User: The target is a DUF6455 domain-containing protein from Rhodobacterales.

Target sequence: MIGYVEAPRAWSLTRGMARVAGVNLPDAVLEGWLTRAELAEMVDRCQTCTASDACTGWLSHSGRSTVLPAFCRNKTEIEALAS

Starting antibody Fv, numbered sequentially along each chain: VH: QVQLVQSGAEVKKPGSSVKVSCKASGGTFSKYAIGWVRQAPGQGLEWVGSVIPIYGTTNYARKFQGRVTITADKSSNIAYMELTSLRFEDTAVYYCARNPRSDEIFLLFGDYNSLDVWGQGTTVTVSS VL: QSALTQPPSASGSPGQSVTISCTGTYNDNAIMPDVSWYQQHAGKVPKLMIFEDDRRASGVPDRFSGSKSGNTASLTVSGLQAEDEADYYCSSLDVDLNEAVFGGGTKLTVL

Predicted complex (target, then binder):
Amino acid sequence: MIGYVEAPRAWSLTRGMARVAGVNLPDAVLEGWLTRAELAEMVDRCQTCTASDACTGWLSHSGRSTVLPAFCRNKTEIEALAS
Amino acid sequence: QVQLVQSGAEVKKPGSSVKVSCKASGGTFSKYAIGWVRQAPGQGLEWVGSVIPIYGTTNYARKFQGRVTITADKSSNIAYMELTSLRFEDTAVYYCARNPRSDEIFLLFGDYNSLDVWGQGTTVTVSS
Amino acid sequence: QSALTQPPSASGSPGQSVTISCTGTYNDNAIMPDVSWYQQHAGKVPKLMIFEDDRRASGVPDRFSGSKSGNTASLTVSGLQAEDEADYYCSSLDVDLNEAVFGGGTKLTVL
């Protein structure tokens, strides 16, 4: 099960990027904006992502942003949830 | 409201073992994560580990790996923490506590640090 | 030494605001996922005040607020009252070790 106990770092990066955009991923699932399968796919993209150093560096300096970095493979999905 | 009631104080010798129980009343905890946190005299909080009773999944802090076993009995709503090869520095109050989320998928994402209901604590004293 | 650094003490007068910081100091430092804050009065069990960075636990007054930016989380207590005198602990996840961690605690004194 991708994105569960087996992938805590990928989950942290996925959740962190969403939080910068003002998105709470667990709440999005509970409210029906995001399915469990879609959340698992988002976490899996982070698990196989080769830009994790850039992601970590970007997140360490970001408070809030309506525009996520172009390197993020979840950019489109997260920004859609924010709108 | 769910309450967590723990077993009584223990006095143990170095090298022995202790098993602390944590019983949920006023509800079930089978769908919640149960965490264990300890606090040595005059010290801060230290996470020991957790169990997700419905899956039987456990996670232990590396410091305690090999010495701690956390279990849960879903039918009785009792969780247990057993610590072996006790040392003087294991003297502490041991708390059990519940994660506020009941949805199993979110518990499996490793959210171990949100603990909303705490037991009263069990004092374990290790002395010669 | 904790992977989360808190000041050992903080103080304020009744009615003022006090902010307690919590900074990640473990490997990577870039992320402090899912920060929680606990209040502990002397001789009492810890009480969850804030979880998921900025969400108040049930029954917690709105004068307690949490925030996070980068690798630093903050607990702010506004309208400080005598009963707010307690120890405060932050907690987050160490994603490399897959375990929860606590800060060393901050003793808040109300003068």
């Amino acid at each position: 099960m991708i994105g569960y106990v087996e992938a805590p770092r990928a989950w942290s990066l996925t959740r962190g990027m969403a939080r910068v955009a003002g998105v709470n991923l667990p709440d999005a699932v509970l409210e029906g904006w995001l399915t469990r399968a879609e959340l698992a796919e988002m976490v899996d993209r982070c698990q196989t992502c080769t830009a994790s150093d850039a992601c970590t560096g970007w997140l360490s300096h970001s408070g809030r942003s309506t525009v996520l970095p172009a390197f993020c493979r979840n950019k489109t999905e997260i920004e859609a949830l924010a709108s | 409201q769910v309450q967590l009631v723990q077993s009584g104080a223990e006095v143990k010798k170095p090298g022995s073992s202790v098993k602390v129980s944590c019983k949920a009343s006023g509800g079930t905890f089978s769908k919640y994560a149960i965490g264990w946190v300890r606090q040595a005299p005059g010290q801060g909080l230290e996470w020991v580990g957790s169990v997700i009773p419905i899956y039987g999944t456990t996670n232990y802090a590396r410091k305690f790996q090999g010495r701690v076993t956390i279990t849960a009995d879903k039918s009785s709503n009792i969780a247990y923490m057993e610590l072996t090869s006790l040392r003087f520095e294991d003297t502490a109050v041991y708390y059990c506590a519940r994660n506020p989320r009941s949805d199993e998928i979110f518990l499996l994402f490793g959210d171990y640090n949100s603990l909303d209901v705490w037991g009263q604590g069990t004092t374990v004293t290790v002395s010669s | 030494q904790s992977a989360l650094t808190q000041p050992p003490s903080a103080s304020g007068s009744p009615g003022q605001s006090v902010t307690i910081s919590c900074t990640g100091t473990y490997n990577d430092n870039a992320i402090m996922p899912d920060v929680s804050w606990y209040q502990q009065h002397a001789g009492k069990v810890p009480k969850l005040m804030i979880f998921e960075d900025d969400r108040r636990a049930s029954g917690v007054p709105d004068r307690f607020s949490g925030s996070k930016s980068g690798n630093t989380a903050s607990l702010t207590v506004s309208g400080l009252q005598a009963e707010d005198e307690a120890d405060y602990y932050c907690s987050s996840l160490d994603v490399d070790l897959n375990e929860a961690v606590f800060g060393g605690g901050t003793k808040l004194t109300v003068l």

Advisor: All the structures and outcomes here are computed predictions, not laboratory measurements.

User: What does heavy-chain Y112M do?

Advisor: Y112, in CDR-H3, only brushes target V5. With methionine, the variant ranks about level with the starting design, which remains the parent. The methionine cannot be placed reliably, so there are no new contacts to interpret.

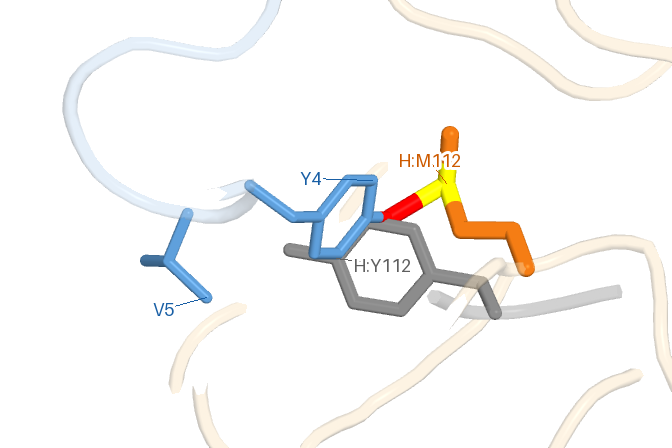
Heavy-chain Y112M near target Y4 and V5, with the old side chain in gray, the new one in orange and target residues in blue. Each close-up shows one of several predicted models, with close polar atoms joined by dashes; the discussion ignores those that don't recur across predictions.

User: What about light-chain R55K?

Advisor: R55, in CDR-L2, forms a salt bridge with target D27. Predicted affinity is essentially unchanged, and the parent keeps arginine. Lysine loses the bridge and just grazes target N24, while light-chain D54 gains a bridge to target R64, which may compensate.

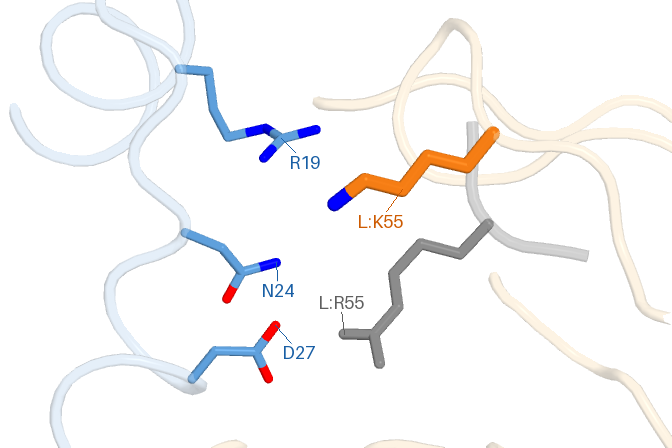
Light-chain R55K with target R19, N24 and D27.

User: What if light-chain N29G and I31F are made together?

Advisor: In CDR-L1, N29 has no consistent target contact, and I31 rests against target L13 and L59. The variant ranks higher and becomes the parent. F31 keeps both contacts and adds target S12 and G16, G29 lightly touches target T56 and S60, and light-chain D54 gains a salt bridge to target R64. The ring plausibly covers more of this helical surface, since target G16 has no side chain in the way, but this variant alone cannot divide the credit.

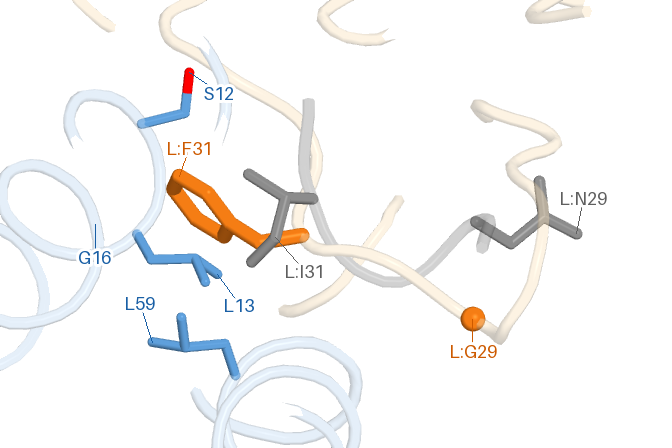
Light-chain I31F and N29G with target S12, L13, G16 and L59.

User: How does light-chain V95G fare?

Advisor: V95, in CDR-L3, skims target Y4, P8, R9 and S12. The variant probably ranks lower, so valine stays. Glycine makes no lasting contact, and heavy-chain Y112 loses its packing against target Y4, although backbone hydrogen bonds appear from light-chain D28 and F31 to target R9 and S12, respectively. Glycine may leave the loop too loose.

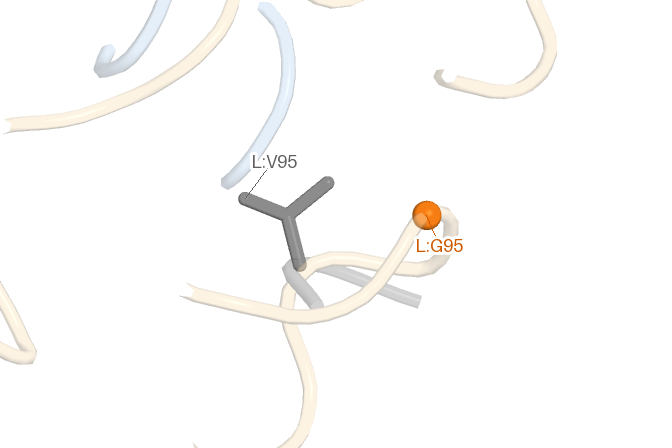
Light-chain V95G, with the old binder overlaid on the new pose.

User: And heavy-chain F109M?

Advisor: F109, in CDR-H3, nestles among target W11, R15, L25, P26 and L39. The variant is predicted to bind about as tightly as the parent, which keeps F109. Methionine retains all those partners except L39 and makes a backbone hydrogen bond with target R15. A flexible hydrophobic side chain seems able to stand in for the ring.

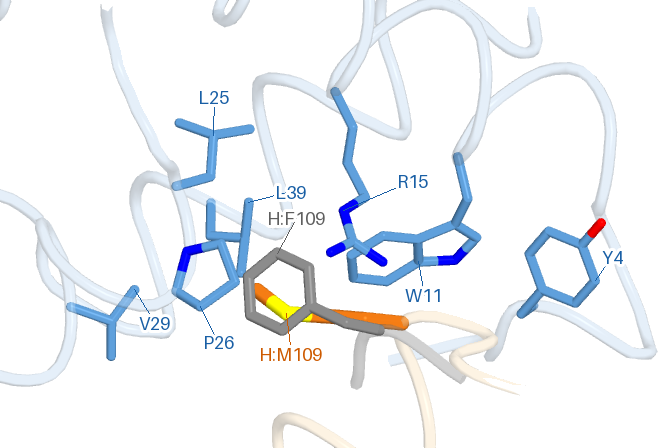
Heavy-chain F109M among target W11, R15, L25, P26 and L39.

User: What happens with heavy-chain R101L?

Advisor: R101, in CDR-H3, lies against target P26 and forms a salt bridge with target D27. Predicted affinity decreases, and the mutation is dropped. Leucine finds no stable partner, and other contacts shift, with heavy-chain L108 and F109 losing target W11 and R15, respectively. Arginine's reach and charge probably help anchor the loop.

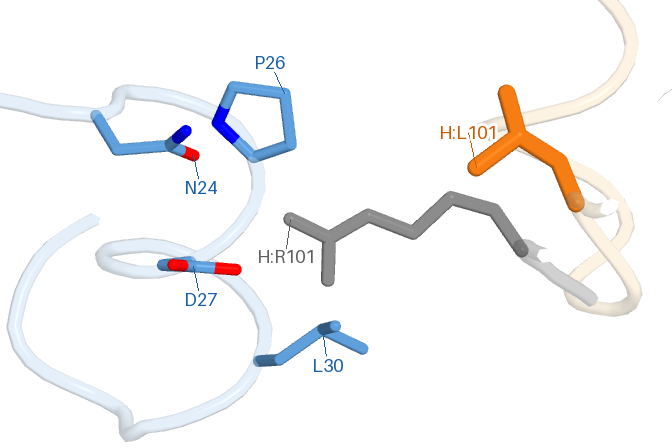
Heavy-chain R101L with target N24, P26, D27 and L30.

User: What does heavy-chain L108W do?

Advisor: L108, in CDR-H3, contacts target M1, W11 and R36, and its backbone hydrogen-bonds to that of target Y4. The mutation is predicted to improve binding and is carried forward. Tryptophan preserves all of this and also reaches target L39. Its broad ring likely fills more of the space between the target's N-terminus and nearby helices.

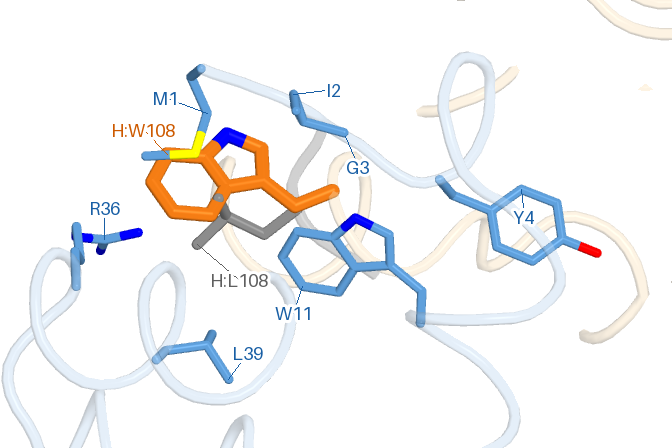
Heavy-chain L108W with target M1, Y4, W11, R36 and L39.

User: How about heavy-chain G110V?

Advisor: G110, in CDR-H3, makes only glancing contact with target Y4. The variant ranks lower, so glycine stays. Valine engages Y4 no better, while heavy-chain I105, W108 and F109 lose their packing against target P26, W11 and R15, respectively. A branched side chain may distort a loop shape that glycine allows.

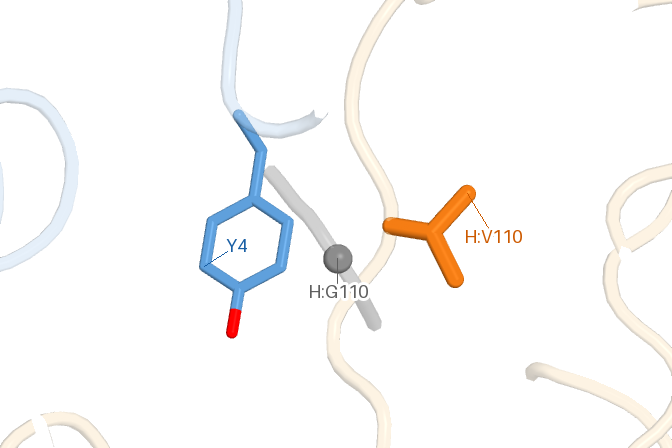
Heavy-chain G110V beside target Y4.

User: And light-chain L93I?

Advisor: L93, in CDR-L3, sits against target Y4. The variant is predicted to bind more weakly and is set aside. Isoleucine hardly reaches that tyrosine, although light-chain N98 gains a hydrogen bond to it. Branching closer to the backbone probably makes a poorer fit to the ring.

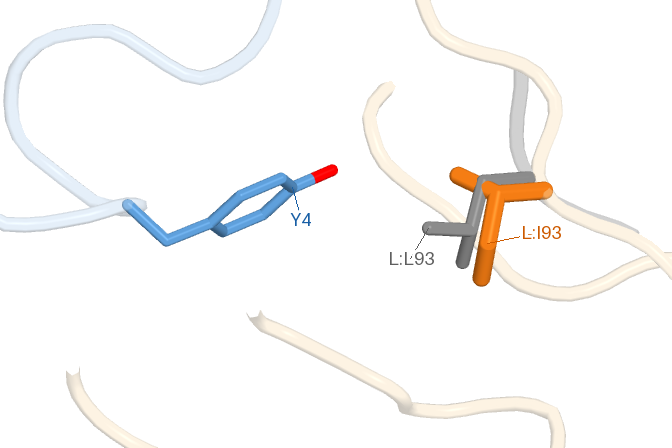
Light-chain L93I beside target Y4.

User: What about light-chain L93K?

Advisor: This again replaces the leucine lying against target Y4. Predicted affinity increases, and K93 joins the parent. Lysine both packs against Y4 and hydrogen-bonds to it, though its positive charge comes close to target R15. Light-chain N98 also bonds to Y4, but it does so with isoleucine too, so the likelier explanation is lysine's long, unbranched chain and polar tip.

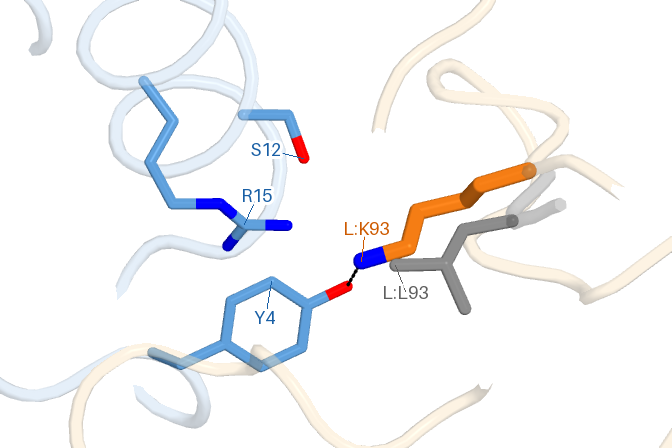
Light-chain L93K with target Y4, S12 and R15.

User: How does heavy-chain F106L fare?

Advisor: F106, in CDR-H3, covers target P26 and L30. The variant ranks far lower, and the parent keeps phenylalanine. Leucine has no persistent contact, and light-chain N98 loses its bond to target Y4, though heavy-chain R101 picks up target P26. Spanning this hydrophobic patch seems to take the ring's length and flat face.

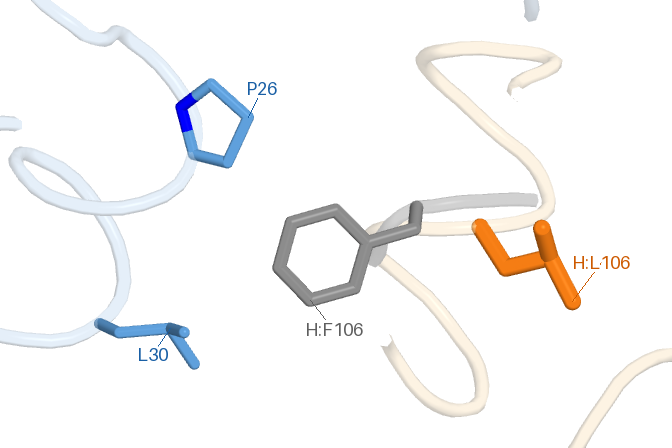
Heavy-chain F106L with target P26 and L30.

User: What happens with heavy-chain W108L in this parent?

Advisor: W108 now contacts target M1, I2, G3, W11 and R36, with hydrogen bonds to the backbones of target I2 and Y4. Predicted affinity decreases sharply, so tryptophan stays. Leucine keeps only M1, W11 and the backbone bond to Y4. It is smaller and its side chain cannot donate a hydrogen bond, which likely loosens the hold on the target's N-terminus.

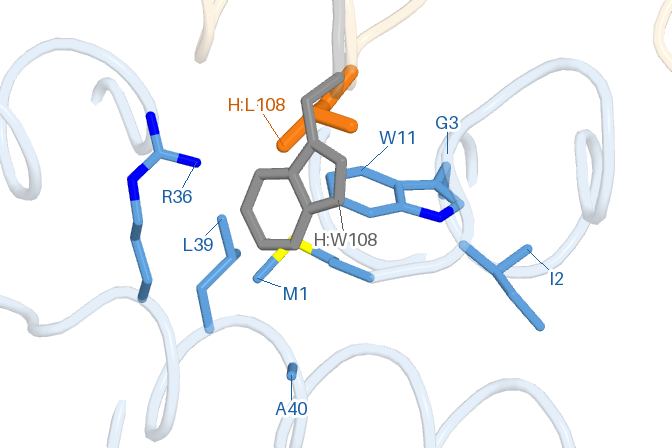
Heavy-chain W108L with target M1, I2, G3, W11 and R36.

User: What if heavy-chain L107F is combined with light-chain G29L?

Advisor: Heavy-chain L107 just grazes target Y4, as light-chain G29 does target S60. The pair is predicted to impair binding severely, and neither is kept. Neither new residue can be positioned with confidence, so contacts do not explain the result. Added bulk at either site could be responsible.

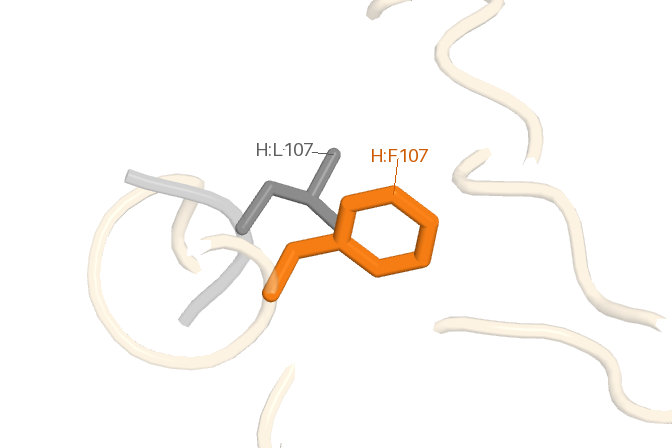
A close view of heavy-chain L107F.

User: What does light-chain F31I do on its own?

Advisor: F31 lies across target S12, L13, G16 and L59. The variant is predicted to bind much more weakly, so F31 stays. Isoleucine retains only G16 and L59. Among other shifts, light-chain N71 loses a backbone hydrogen bond with target S60, and light-chain E52 approaches the like-charged target D27. Because light-chain G29 is unchanged, this isolates the value of the phenylalanine, which probably helps seat the light chain.

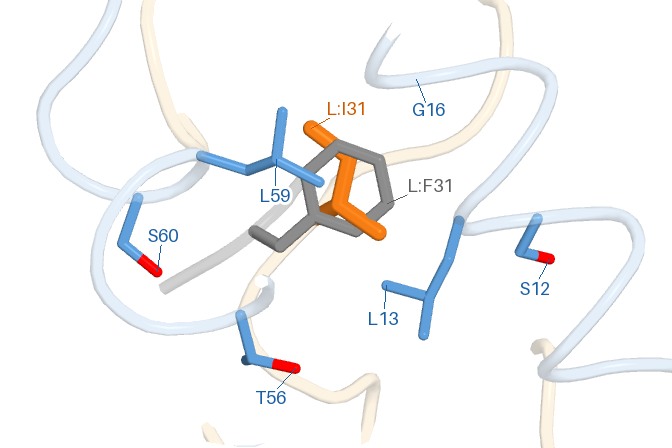
Light-chain F31I with target S12, L13, G16 and L59.

User: And heavy-chain I105Q?

Advisor: I105, in CDR-H3, presses against target V29 and R36. The variant ranks lower and is not kept. Glutamine leaves both and contacts target L30 instead. Its polar amide is probably a poorer match for the valine and the hydrocarbon stem of the arginine.

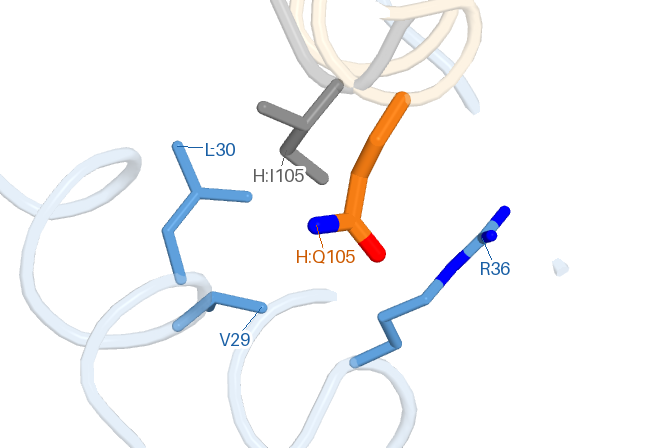
Heavy-chain I105Q with target V29, L30 and R36.

User: How about heavy-chain I105V together with heavy-chain G110N?

Advisor: I105 contacts target V29 and R36, while G110 skims target Y4 and R15. Predicted affinity decreases greatly, and the parent stands. V105 keeps V29 but trades R36 for target P26, N110 settles against Y4, and heavy-chain F106 loses target L30. Replacing glycine may disturb the loop, as G110V suggests, but the two mutations' effects cannot be separated.

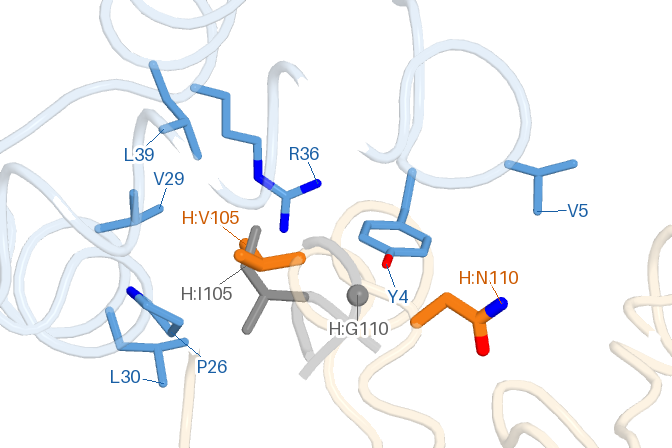
Heavy-chain I105V and G110N with target Y4, P26, V29, L30 and R36.

User: What does heavy-chain D111E do?

Advisor: D111, in CDR-H3, is only marginally in contact with target R15 and P26. The variant ranks about the same, so aspartate stays. The longer glutamate forms a salt bridge with R15, but light-chain F31 loses target S12, light-chain N98 loses its bond to target Y4, and light-chain E52 nears the negative target D27. These changes may cancel out.

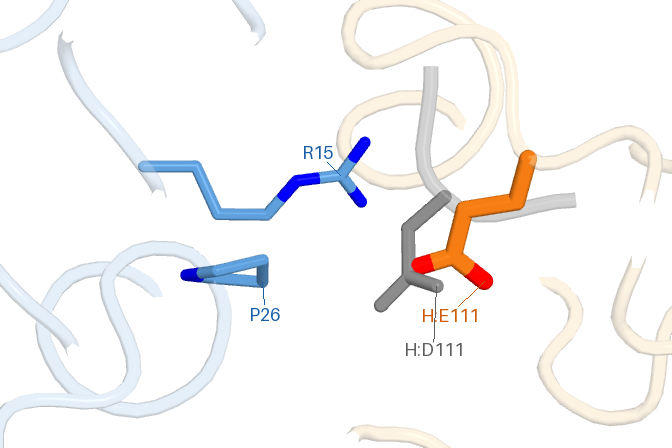
Heavy-chain D111E with target R15 and P26.

User: What about heavy-chain W108D?

Advisor: W108 contacts target M1, I2, G3, W11 and R36 and hydrogen-bonds to the backbones of target I2 and Y4. The mutation is predicted to impair binding and is dropped. Aspartate keeps only M1 and the backbone bond to Y4, but forms a salt bridge with R36. Neighboring contacts rearrange, with heavy-chain F109 losing target P26. The bridge may partly repay the lost packing, which would fit a milder decline than with leucine.

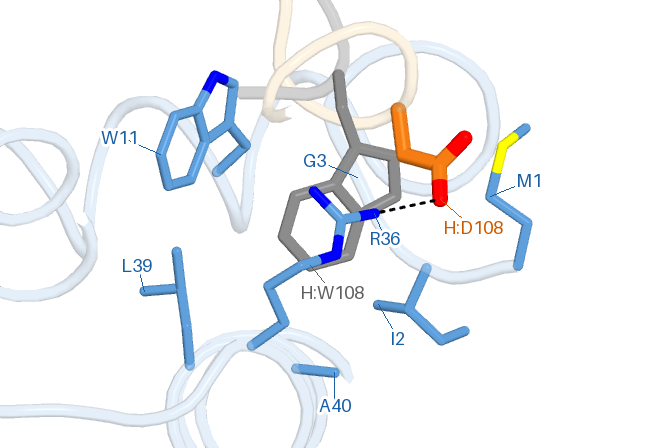
Heavy-chain W108D with target M1, I2, G3, W11 and R36.

User: Which design ranks highest overall?

Advisor: The parent carrying heavy-chain L108W and light-chain N29G, I31F and L93K. It ranks far higher than the starting design, and its interface is predicted with confidence.

Its sequence: VH: QVQLVQSGAEVKKPGSSVKVSCKASGGTFSKYAIGWVRQAPGQGLEWVGSVIPIYGTTNYARKFQGRVTITADKSSNIAYMELTSLRFEDTAVYYCARNPRSDEIFLWFGDYNSLDVWGQGTTVTVSS VL: QSALTQPPSASGSPGQSVTISCTGTYNDGAFMPDVSWYQQHAGKVPKLMIFEDDRRASGVPDRFSGSKSGNTASLTVSGLQAEDEADYYCSSKDVDLNEAVFGGGTKLTVL

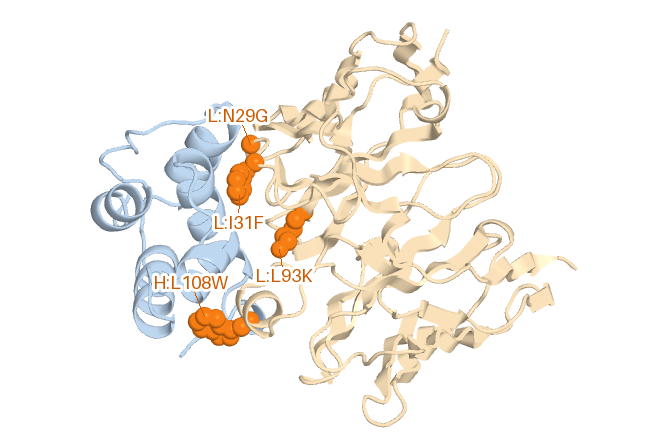
The whole final complex, with the target in pale blue, the binder in pale orange and side chains that differ from the start as orange spheres.

User: What does this target want from a binder?

Advisor: The predictions favor large aromatic side chains at heavy-chain W108, between the target's N-terminus, W11 and R36; at heavy-chain F106, over target P26 and L30; and at light-chain F31, across target S12, L13, G16 and L59. Heavy-chain 109 accepts phenylalanine or methionine, while heavy-chain 105 does better with isoleucine than with polar glutamine. At light-chain 93, lysine is preferred, apparently because it offers target Y4 both packing and a hydrogen bond.

Around this core, the favored design pairs opposite charges. Heavy-chain R101 and light-chain R55 meet target D27, and acidic binder residues meet target R9, R15, R19, R36 and R64. Salt bridges alone are a poor guide, however, since losing one at light-chain 55 or adding one at heavy-chain 111 leaves predicted affinity about the same.

The predictions argue against swapping the three key aromatics for smaller residues, replacing heavy-chain R101 with leucine, putting isoleucine at light-chain 93, or enlarging heavy-chain 107 and light-chain 29 together. They favor keeping glycine at heavy-chain 110 and probably valine at light-chain 95, where even a lightly contacting residue may help position its neighbors.